# Mutating a minibinder against PqqD

The target was coenzyme PQQ synthesis protein D (PqqD) from Candidatus Daviesbacteria.

Target sequence: MKYKINKGFITQKIGGKVTIFAGEESTLFTLNDTGAYIFQGIKLGWDKEKIISKLISIYDITEADAKKDLKLFIETLLEKNILAVK

Starting binder sequence: SSEEEKKKGAKKVKPPKAEVTEINEGDAEAVEKIIKDDEKDKKPSPGFDDEDWPMSEEDMENLKRYAKELEEKGSPIPPFLKVLIKRYLKKNS

Every structure and binding outcome described here came from computational prediction, not from measurement.

## Glu4→Asp and Lys8→Met

Glu4 and Lys8, in the binder's first helix, had no steady contact with the target. Mutating them left predicted affinity essentially unchanged. Neither Asp4 nor Met8 engaged PqqD, which probably explains the indifference, and the starting design remained the incumbent.

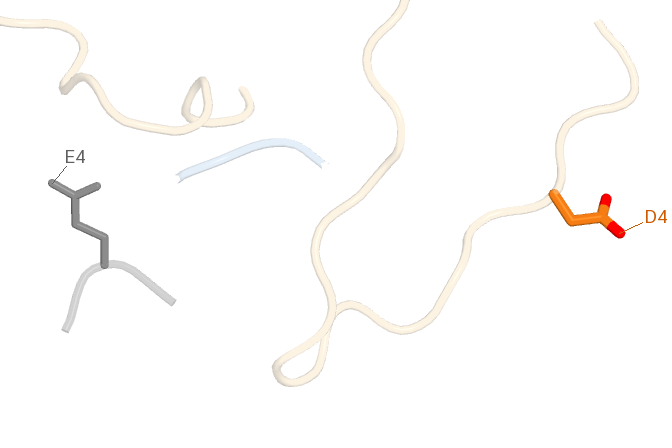
Glu4→Asp with the old binder laid onto the new pose, in the close-up colours of gray for the old side chain, orange for the new and blue for target residues, none of which is near enough to appear here. Here and below, any dashes link polar atoms that lie close in one sampled model; the text counts only contacts that most of the models share.

## Lys12→Arg and Asn24→Arg

The binder's loop residue Lys12 hydrogen-bonded to the backbone of target Ile56 and lay along Ser57 to Asp60, while binder Asn24 grazed target Ser26. The modelled interface held level, so the incumbent stayed. Arg12 kept the lysine's contacts and added a bond to the Ser57 backbone, whereas Arg24 only skimmed the surface. Either long, basic side chain seemed to suit position 12.

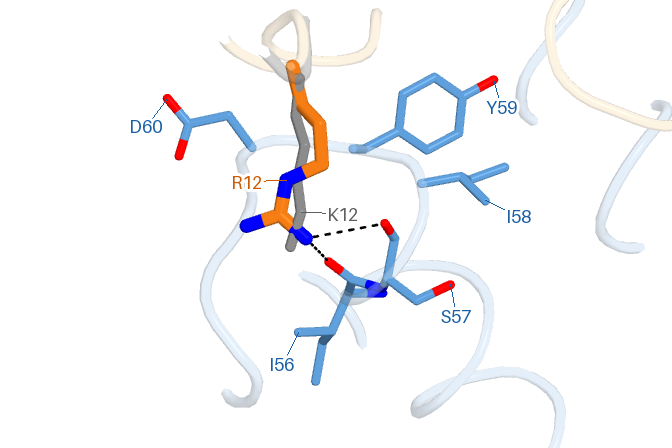
Lys12→Arg beside target Ile56, Ser57, Ile58, Tyr59 and Asp60.

## Phe48→Val and Pro78→Leu

Phe48, in a binder loop, rested on target Tyr37, Gln40, Leu44 and Trp46; Pro78, in the fourth helix, had no lasting contact. Predicted affinity increased greatly, and this mutant became the incumbent.

Val48 packed against target Lys13, Ala36, Tyr37 and Gln40, and the backbones of binder Gly47 and Asp49 gained hydrogen bonds to Gln40 and Lys13, respectively. The smaller side chain may have let the loop settle closer, outweighing losses such as the salt bridge from binder Glu22 to target Lys80. Leu78 stayed off the target but could have influenced the fold, so the credit belonged to the pair.

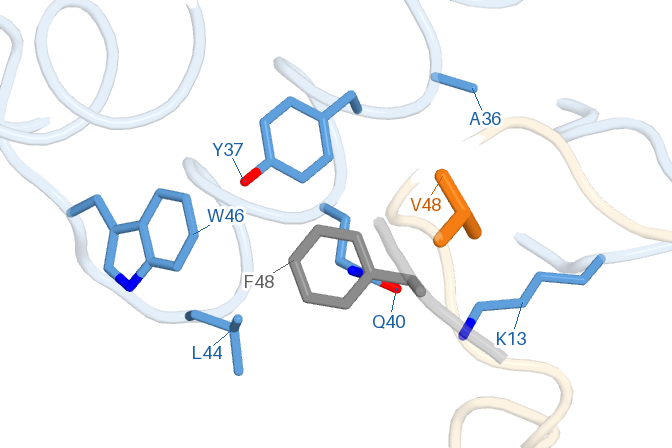
Phe48→Val with target Lys13, Ala36, Tyr37, Gln40, Leu44 and Trp46.

## Lys17→His and Ile77→Tyr

Binder Lys17, in a loop, bonded through its backbone to target Asn32, and Ile77 in the fourth helix touched target Phe21. The mutant was predicted to diminish binding sharply and was discarded. His17 preserved the bond, and Tyr77 spread over Phe21, Ser26, Thr27 and Leu28, but binder Ser45 and Pro46 left target Asp33. The bulky ring may have shifted the binder's seating.

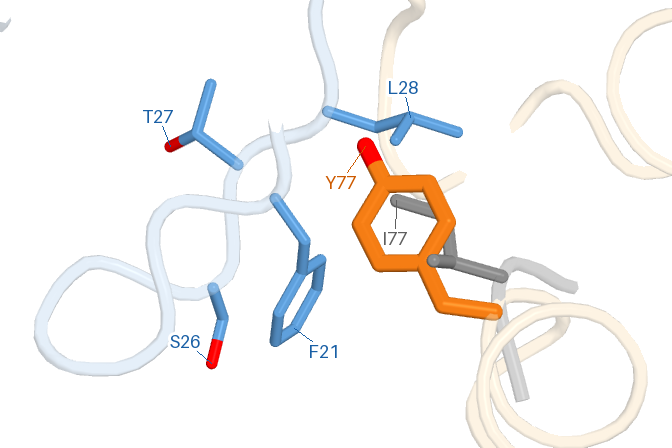
Ile77→Tyr near target Phe21, Ser26, Thr27 and Leu28.

## Val13→Ile and Arg87→Gln

The binder's loop residue Val13 lay on target Tyr59 and shared a backbone bond with Asp60. Arg87, in the fourth helix, bonded to the backbone of target Lys13 and covered Ile14. The modelled interface deteriorated badly, leaving the incumbent in place. Ile13 reproduced the valine's contacts, but Gln87 scarcely reached the target, suggesting that arginine's length mattered.

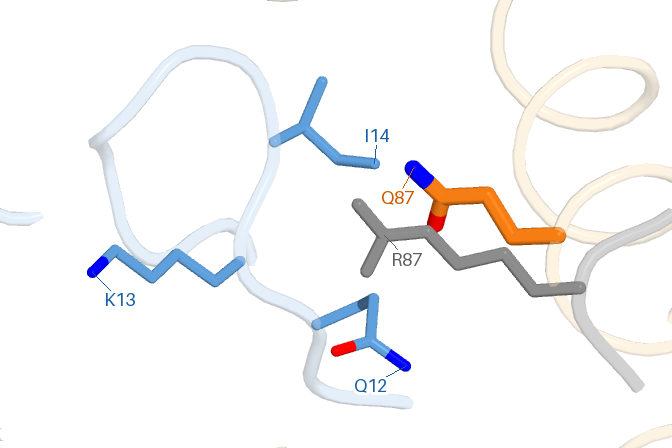
Arg87→Gln opposite target Gln12, Lys13 and Ile14.

## Ile23→Tyr and Ser45→Pro

Ile23, on the binder's strand, paired its backbone with target Leu28 and packed against it. The binder's loop residue Ser45 touched and hydrogen-bonded to target Asp33. Together the mutations were predicted to boost binding, and both were carried forward in a new incumbent.

Tyr23 retained the Leu28 contacts and added packing and a hydrogen bond with target Thr30, whose methyl and hydroxyl groups suit a partner that is both aromatic and polar. Pro45 stayed against Asp33 without the bond, perhaps stiffening the loop. Binder Glu22 regained its salt bridge, and binder Lys42 formed a backbone bond with target Gly16. Either mutation could have driven the gain.

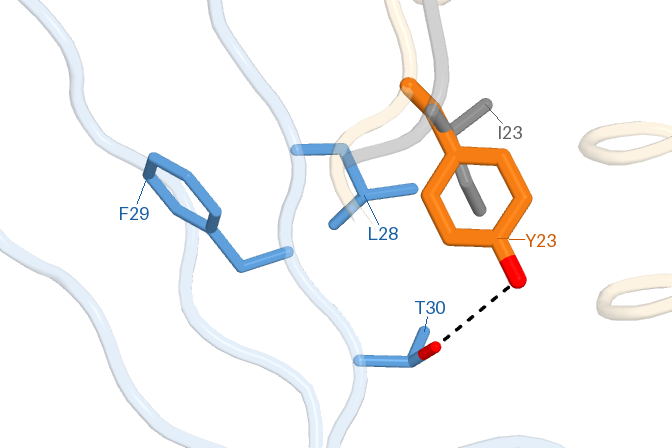
Ile23→Tyr alongside target Leu28, Phe29 and Thr30.

## Pro44→Gly and Gly47→Leu

In the same binder loop, Pro44 brushed target Gly16, and the Gly47 backbone bonded to target Gln40. Predicted affinity decreased steeply, and the mutant was dropped. Leu47 leaned on Gln40 without bonding, and binder Asp49 lost its bond to Gln40 too. Glycine allows backbone angles that leucine resists, while proline restrains a chain, so either change may have disturbed the loop.

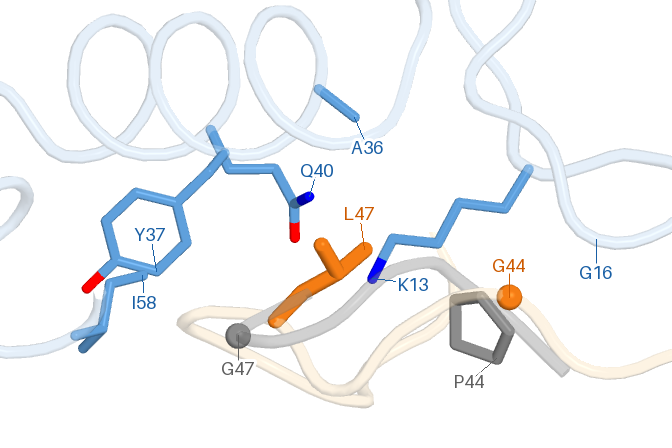
Gly47→Leu and Pro44→Gly with target Lys13, Gly16, Ala36, Tyr37, Gln40 and Ile58.

## Glu51→Asp and Leu84→Phe

Binder Glu51 made a loop backbone bond to target Lys13, and Leu84, in the fourth helix, sat against target Gln12 and Ile14. A large deterioration of the modelled interface followed, so the incumbent stood. Asp51 kept the bond. Phe84 additionally reached target Ile10, Thr11 and Phe21, yet binder Arg87 came off Ile14, as though the ring had propped the helix away.

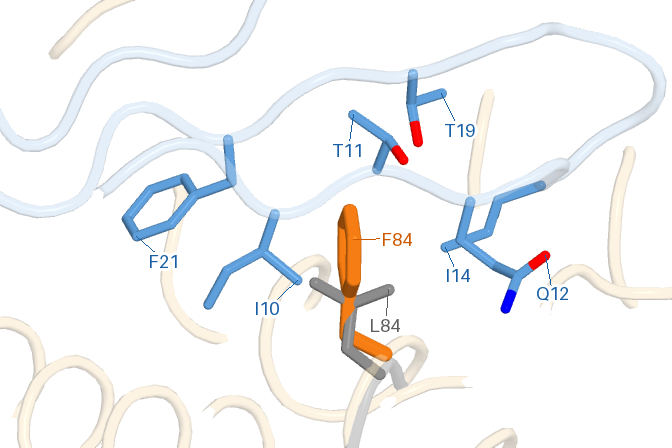
Leu84→Phe among target Ile10, Thr11, Gln12, Ile14, Thr19 and Phe21.

## Trp53→Tyr and Lys73→Tyr

The binder's loop residue Trp53 nestled among target Thr11, Gln12, Lys13, Val18, Phe39, Gln40 and Lys43. Lys73, in the third helix, hydrogen-bonded to target Ser26. This pair was predicted to diminish binding severely and was not kept. Tyr53 bonded to Gln40 but no longer packed against it or Phe39, and Tyr73 lost the Ser26 bond. Tyrosine's smaller ring probably underfilled the tryptophan's pocket.

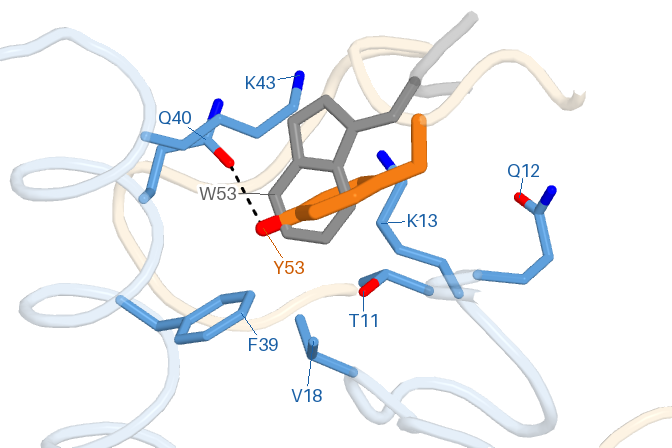
Trp53→Tyr amid target Thr11, Gln12, Lys13, Val18, Phe39, Gln40 and Lys43.

## Glu19→Gln and Glu58→Asp

Glu19, just before the binder's strand, held target Asn32 through backbone hydrogen bonds; Glu58 in the third helix only grazed target Lys7. Predicted affinity hardly moved, and the incumbent was retained. Gln19 made the same bonds, so the charge appeared dispensable, and Asp58 gave up only a marginal contact.

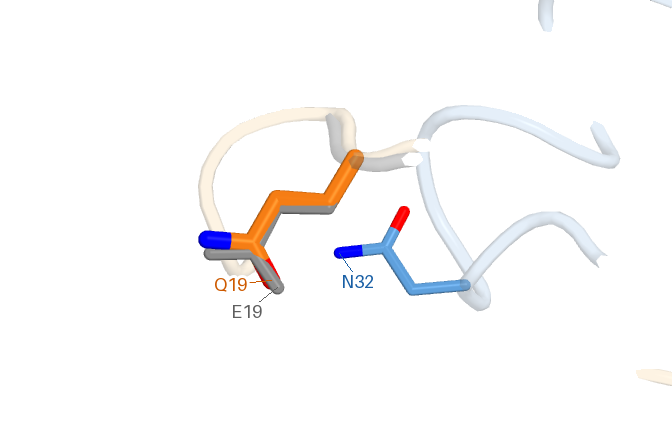
Glu19→Gln next to target Asn32.

## Glu19→Val and Leu84→Phe

This mutant again replaced binder Glu19, bonded to target Asn32, and Leu84, packed on target Gln12 and Ile14. The modelled interface deteriorated markedly, and the incumbent stayed. Val19 kept the backbone bonds and added packing on Asn32. Phe84 once more spread to target Ile10 and Thr11 while binder Arg87 lost Ile14. That repetition pointed to phenylalanine, although it was never tested alone.

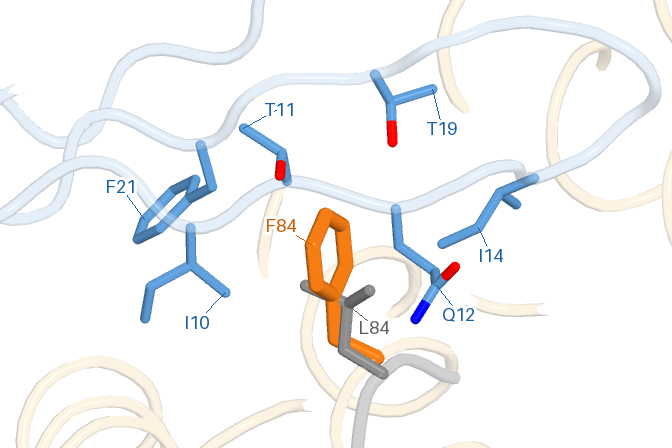
Leu84→Phe with target Ile10, Thr11, Gln12, Ile14, Thr19 and Phe21.

## Lys42→Tyr and Tyr66→Trp

The binder's loop residue Lys42 shared a backbone bond with target Gly16. Tyr66, in the third helix, lay on target Phe21 and Gly23 and bonded to Glu24. Predicted affinity decreased substantially, so neither mutation was adopted. Trp66 extended to target Gly8 and Ile10, but Tyr42 merely rested on Gly16, and binder Tyr23 and Gly47 lost hydrogen bonds. The larger rings may have gained surface at the expense of fit.

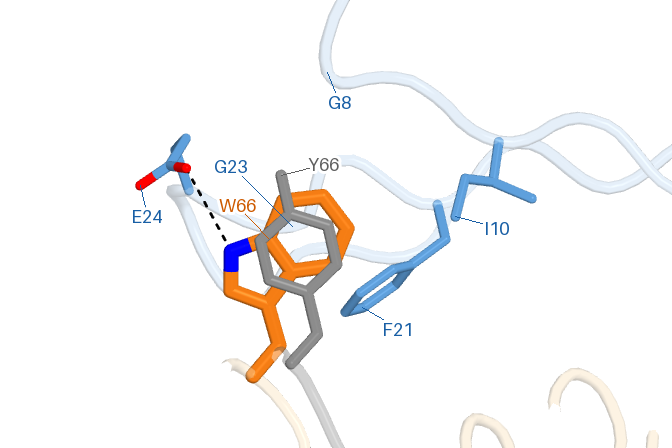
Tyr66→Trp against target Gly8, Ile10, Phe21, Gly23 and Glu24.

## Lys17→Leu and Asp52→Ala

Of these binder loop residues, Lys17 made its backbone bond to target Asn32 and Asp52 touched target Gln12. The mutant was predicted to diminish binding and was set aside. Leu17 kept the bond and met target Asp69, an acid likely to prefer lysine nearby over either leucine or histidine. Ala52 moved to target Gln40 and Lys43, suggesting a rearranged loop.

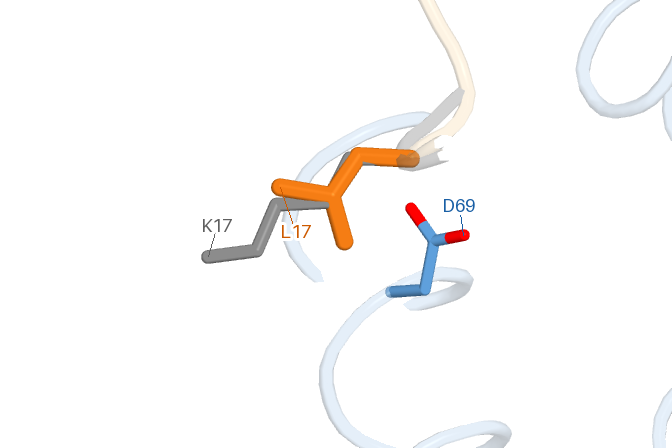
Lys17→Leu beside target Asp69.

## Lys14→Gln and Leu70→Val

Binder Lys14 lay in a loop against target Asp60, and Leu70 in the third helix skimmed target Phe21 and Ser26. The modelled interface deteriorated, and the incumbent remained. Gln14 only brushed Asp60, and Val70 only Ser26. Losing a positive charge beside an acid, or some hydrophobic bulk within the binder, could have been responsible.

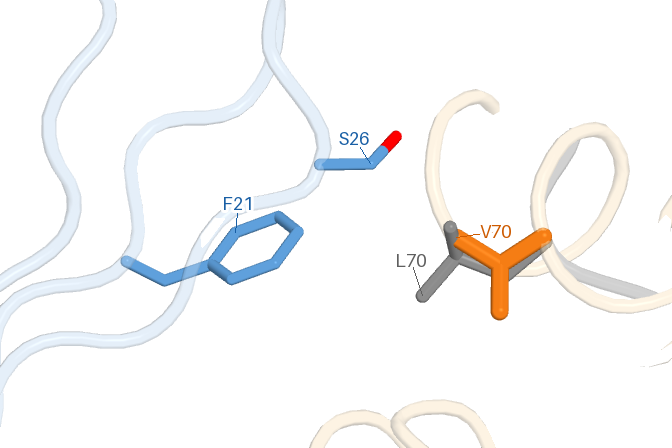
Leu70→Val near target Phe21 and Ser26.

## Ala18→Gly and Phe80→Val

The binder's loop residue Ala18 tucked against target Thr34 and Phe73, its backbone bonded to Asp69. Phe80, in the fourth helix, covered target Ile14, Thr19 and Leu28. A large decrease in predicted affinity ruled this mutant out. Gly18 lost the bond and the close packing, while Val80 reached only Leu28. Both truncations probably left hydrophobic space unfilled.

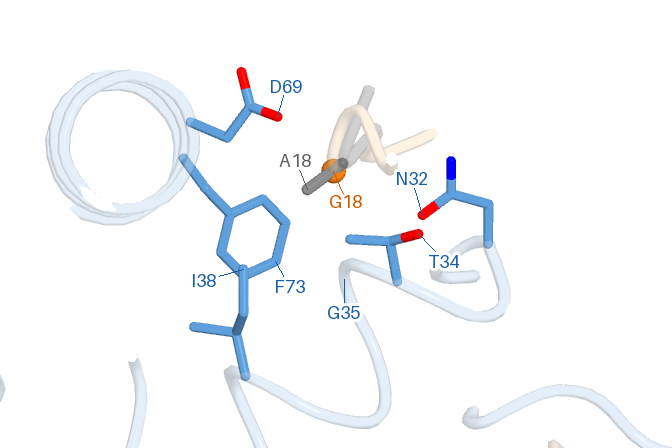
Ala18→Gly with target Asn32, Thr34, Gly35, Ile38, Asp69 and Phe73.

## Glu19→His and Leu63→Asp

Binder Glu19 bonded to target Asn32 through its backbone, and Leu63 in the third helix packed on target Ile10. The mutations were predicted to diminish binding greatly and were rejected. His19 kept the bonds, as glutamine and valine had. Asp63 still touched Ile10, and pressing a charge against that nonpolar side chain was the likelier cause.

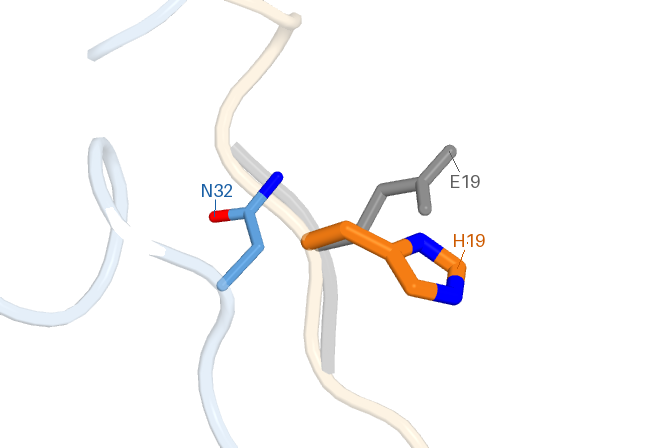
Glu19→His next to target Asn32.

## Lys12→Asn and Asp52→Ile

In the binder's loops, Lys12 bonded to target Ile56 and ran along Ser57 to Asp60, while Asp52 touched target Gln12. Predicted affinity decreased sharply, leaving the incumbent unchanged. Asn12 lost all steady contact, apparently too short for a site that lysine and arginine both reached. Ile52 shifted to target Gln40 and Leu44, abandoning Gln12 as alanine had.

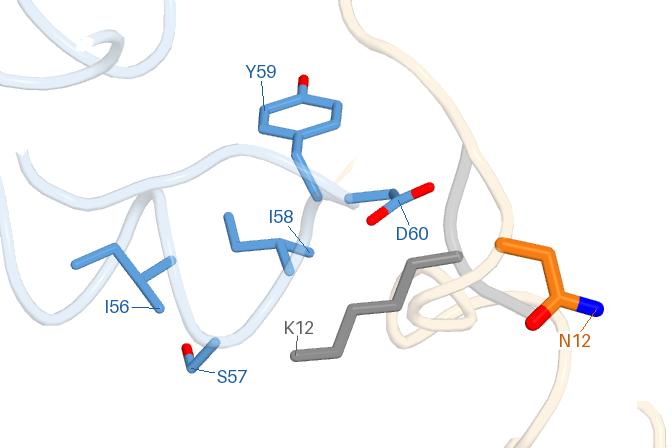
Lys12→Asn opposite target Ile56, Ser57, Ile58, Tyr59 and Asp60.

## The final design

The best design carried Ile23→Tyr, Ser45→Pro, Phe48→Val and Pro78→Leu. Its interface was confidently modelled, and its predicted affinity far exceeded that of the starting binder.

Final sequence: SSEEEKKKGAKKVKPPKAEVTEYNEGDAEAVEKIIKDDEKDKKPPPGVDDEDWPMSEEDMENLKRYAKELEEKGSPILPFLKVLIKRYLKKNS

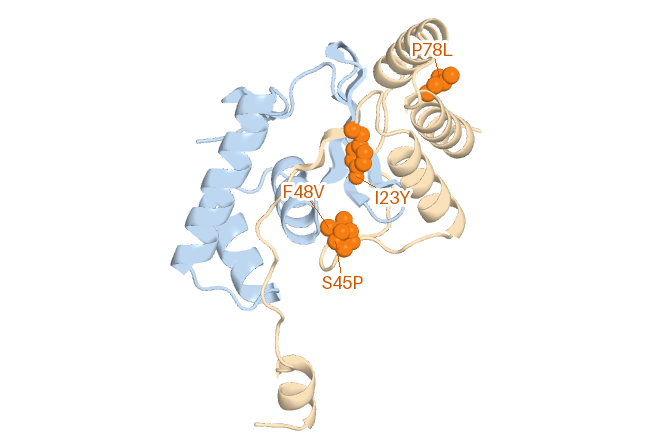
The final complex, with the target pale blue, the binder pale orange and side chains that differ from the start as orange spheres.

## What PqqD wants from a binder

Because mutations came in pairs, preferences at single positions remain inferences. Along the binder's extended segment, the predictions favored a long, basic residue at 12, lysines at 14 and 17 near target acids, and Ala18 and Val20 against target Phe73. Backbone bonds from positions 19, 21 and 23 held target Asn32, Thr30 and Leu28, with Tyr23 adding a bond to Thr30.

In the binder's central loop, they favored Pro44, Pro45, Gly47, a compact Val48, Asp52 and a pocket-filling Trp53 around target Lys13 and Gln40. On its helices, they favored hydrophobic Leu63, Ile77, Phe80 and Leu84 over target Ile10, Ile14, Phe21 and Leu28, flanked by Tyr66 and a long Arg87.

The predictions disfavored shortening anchoring side chains, placing charge against target Ile10, and enlarging binder positions 66, 77 or 84. Touching more of the target did not by itself raise predicted affinity, especially when existing hydrogen bonds or packing were lost.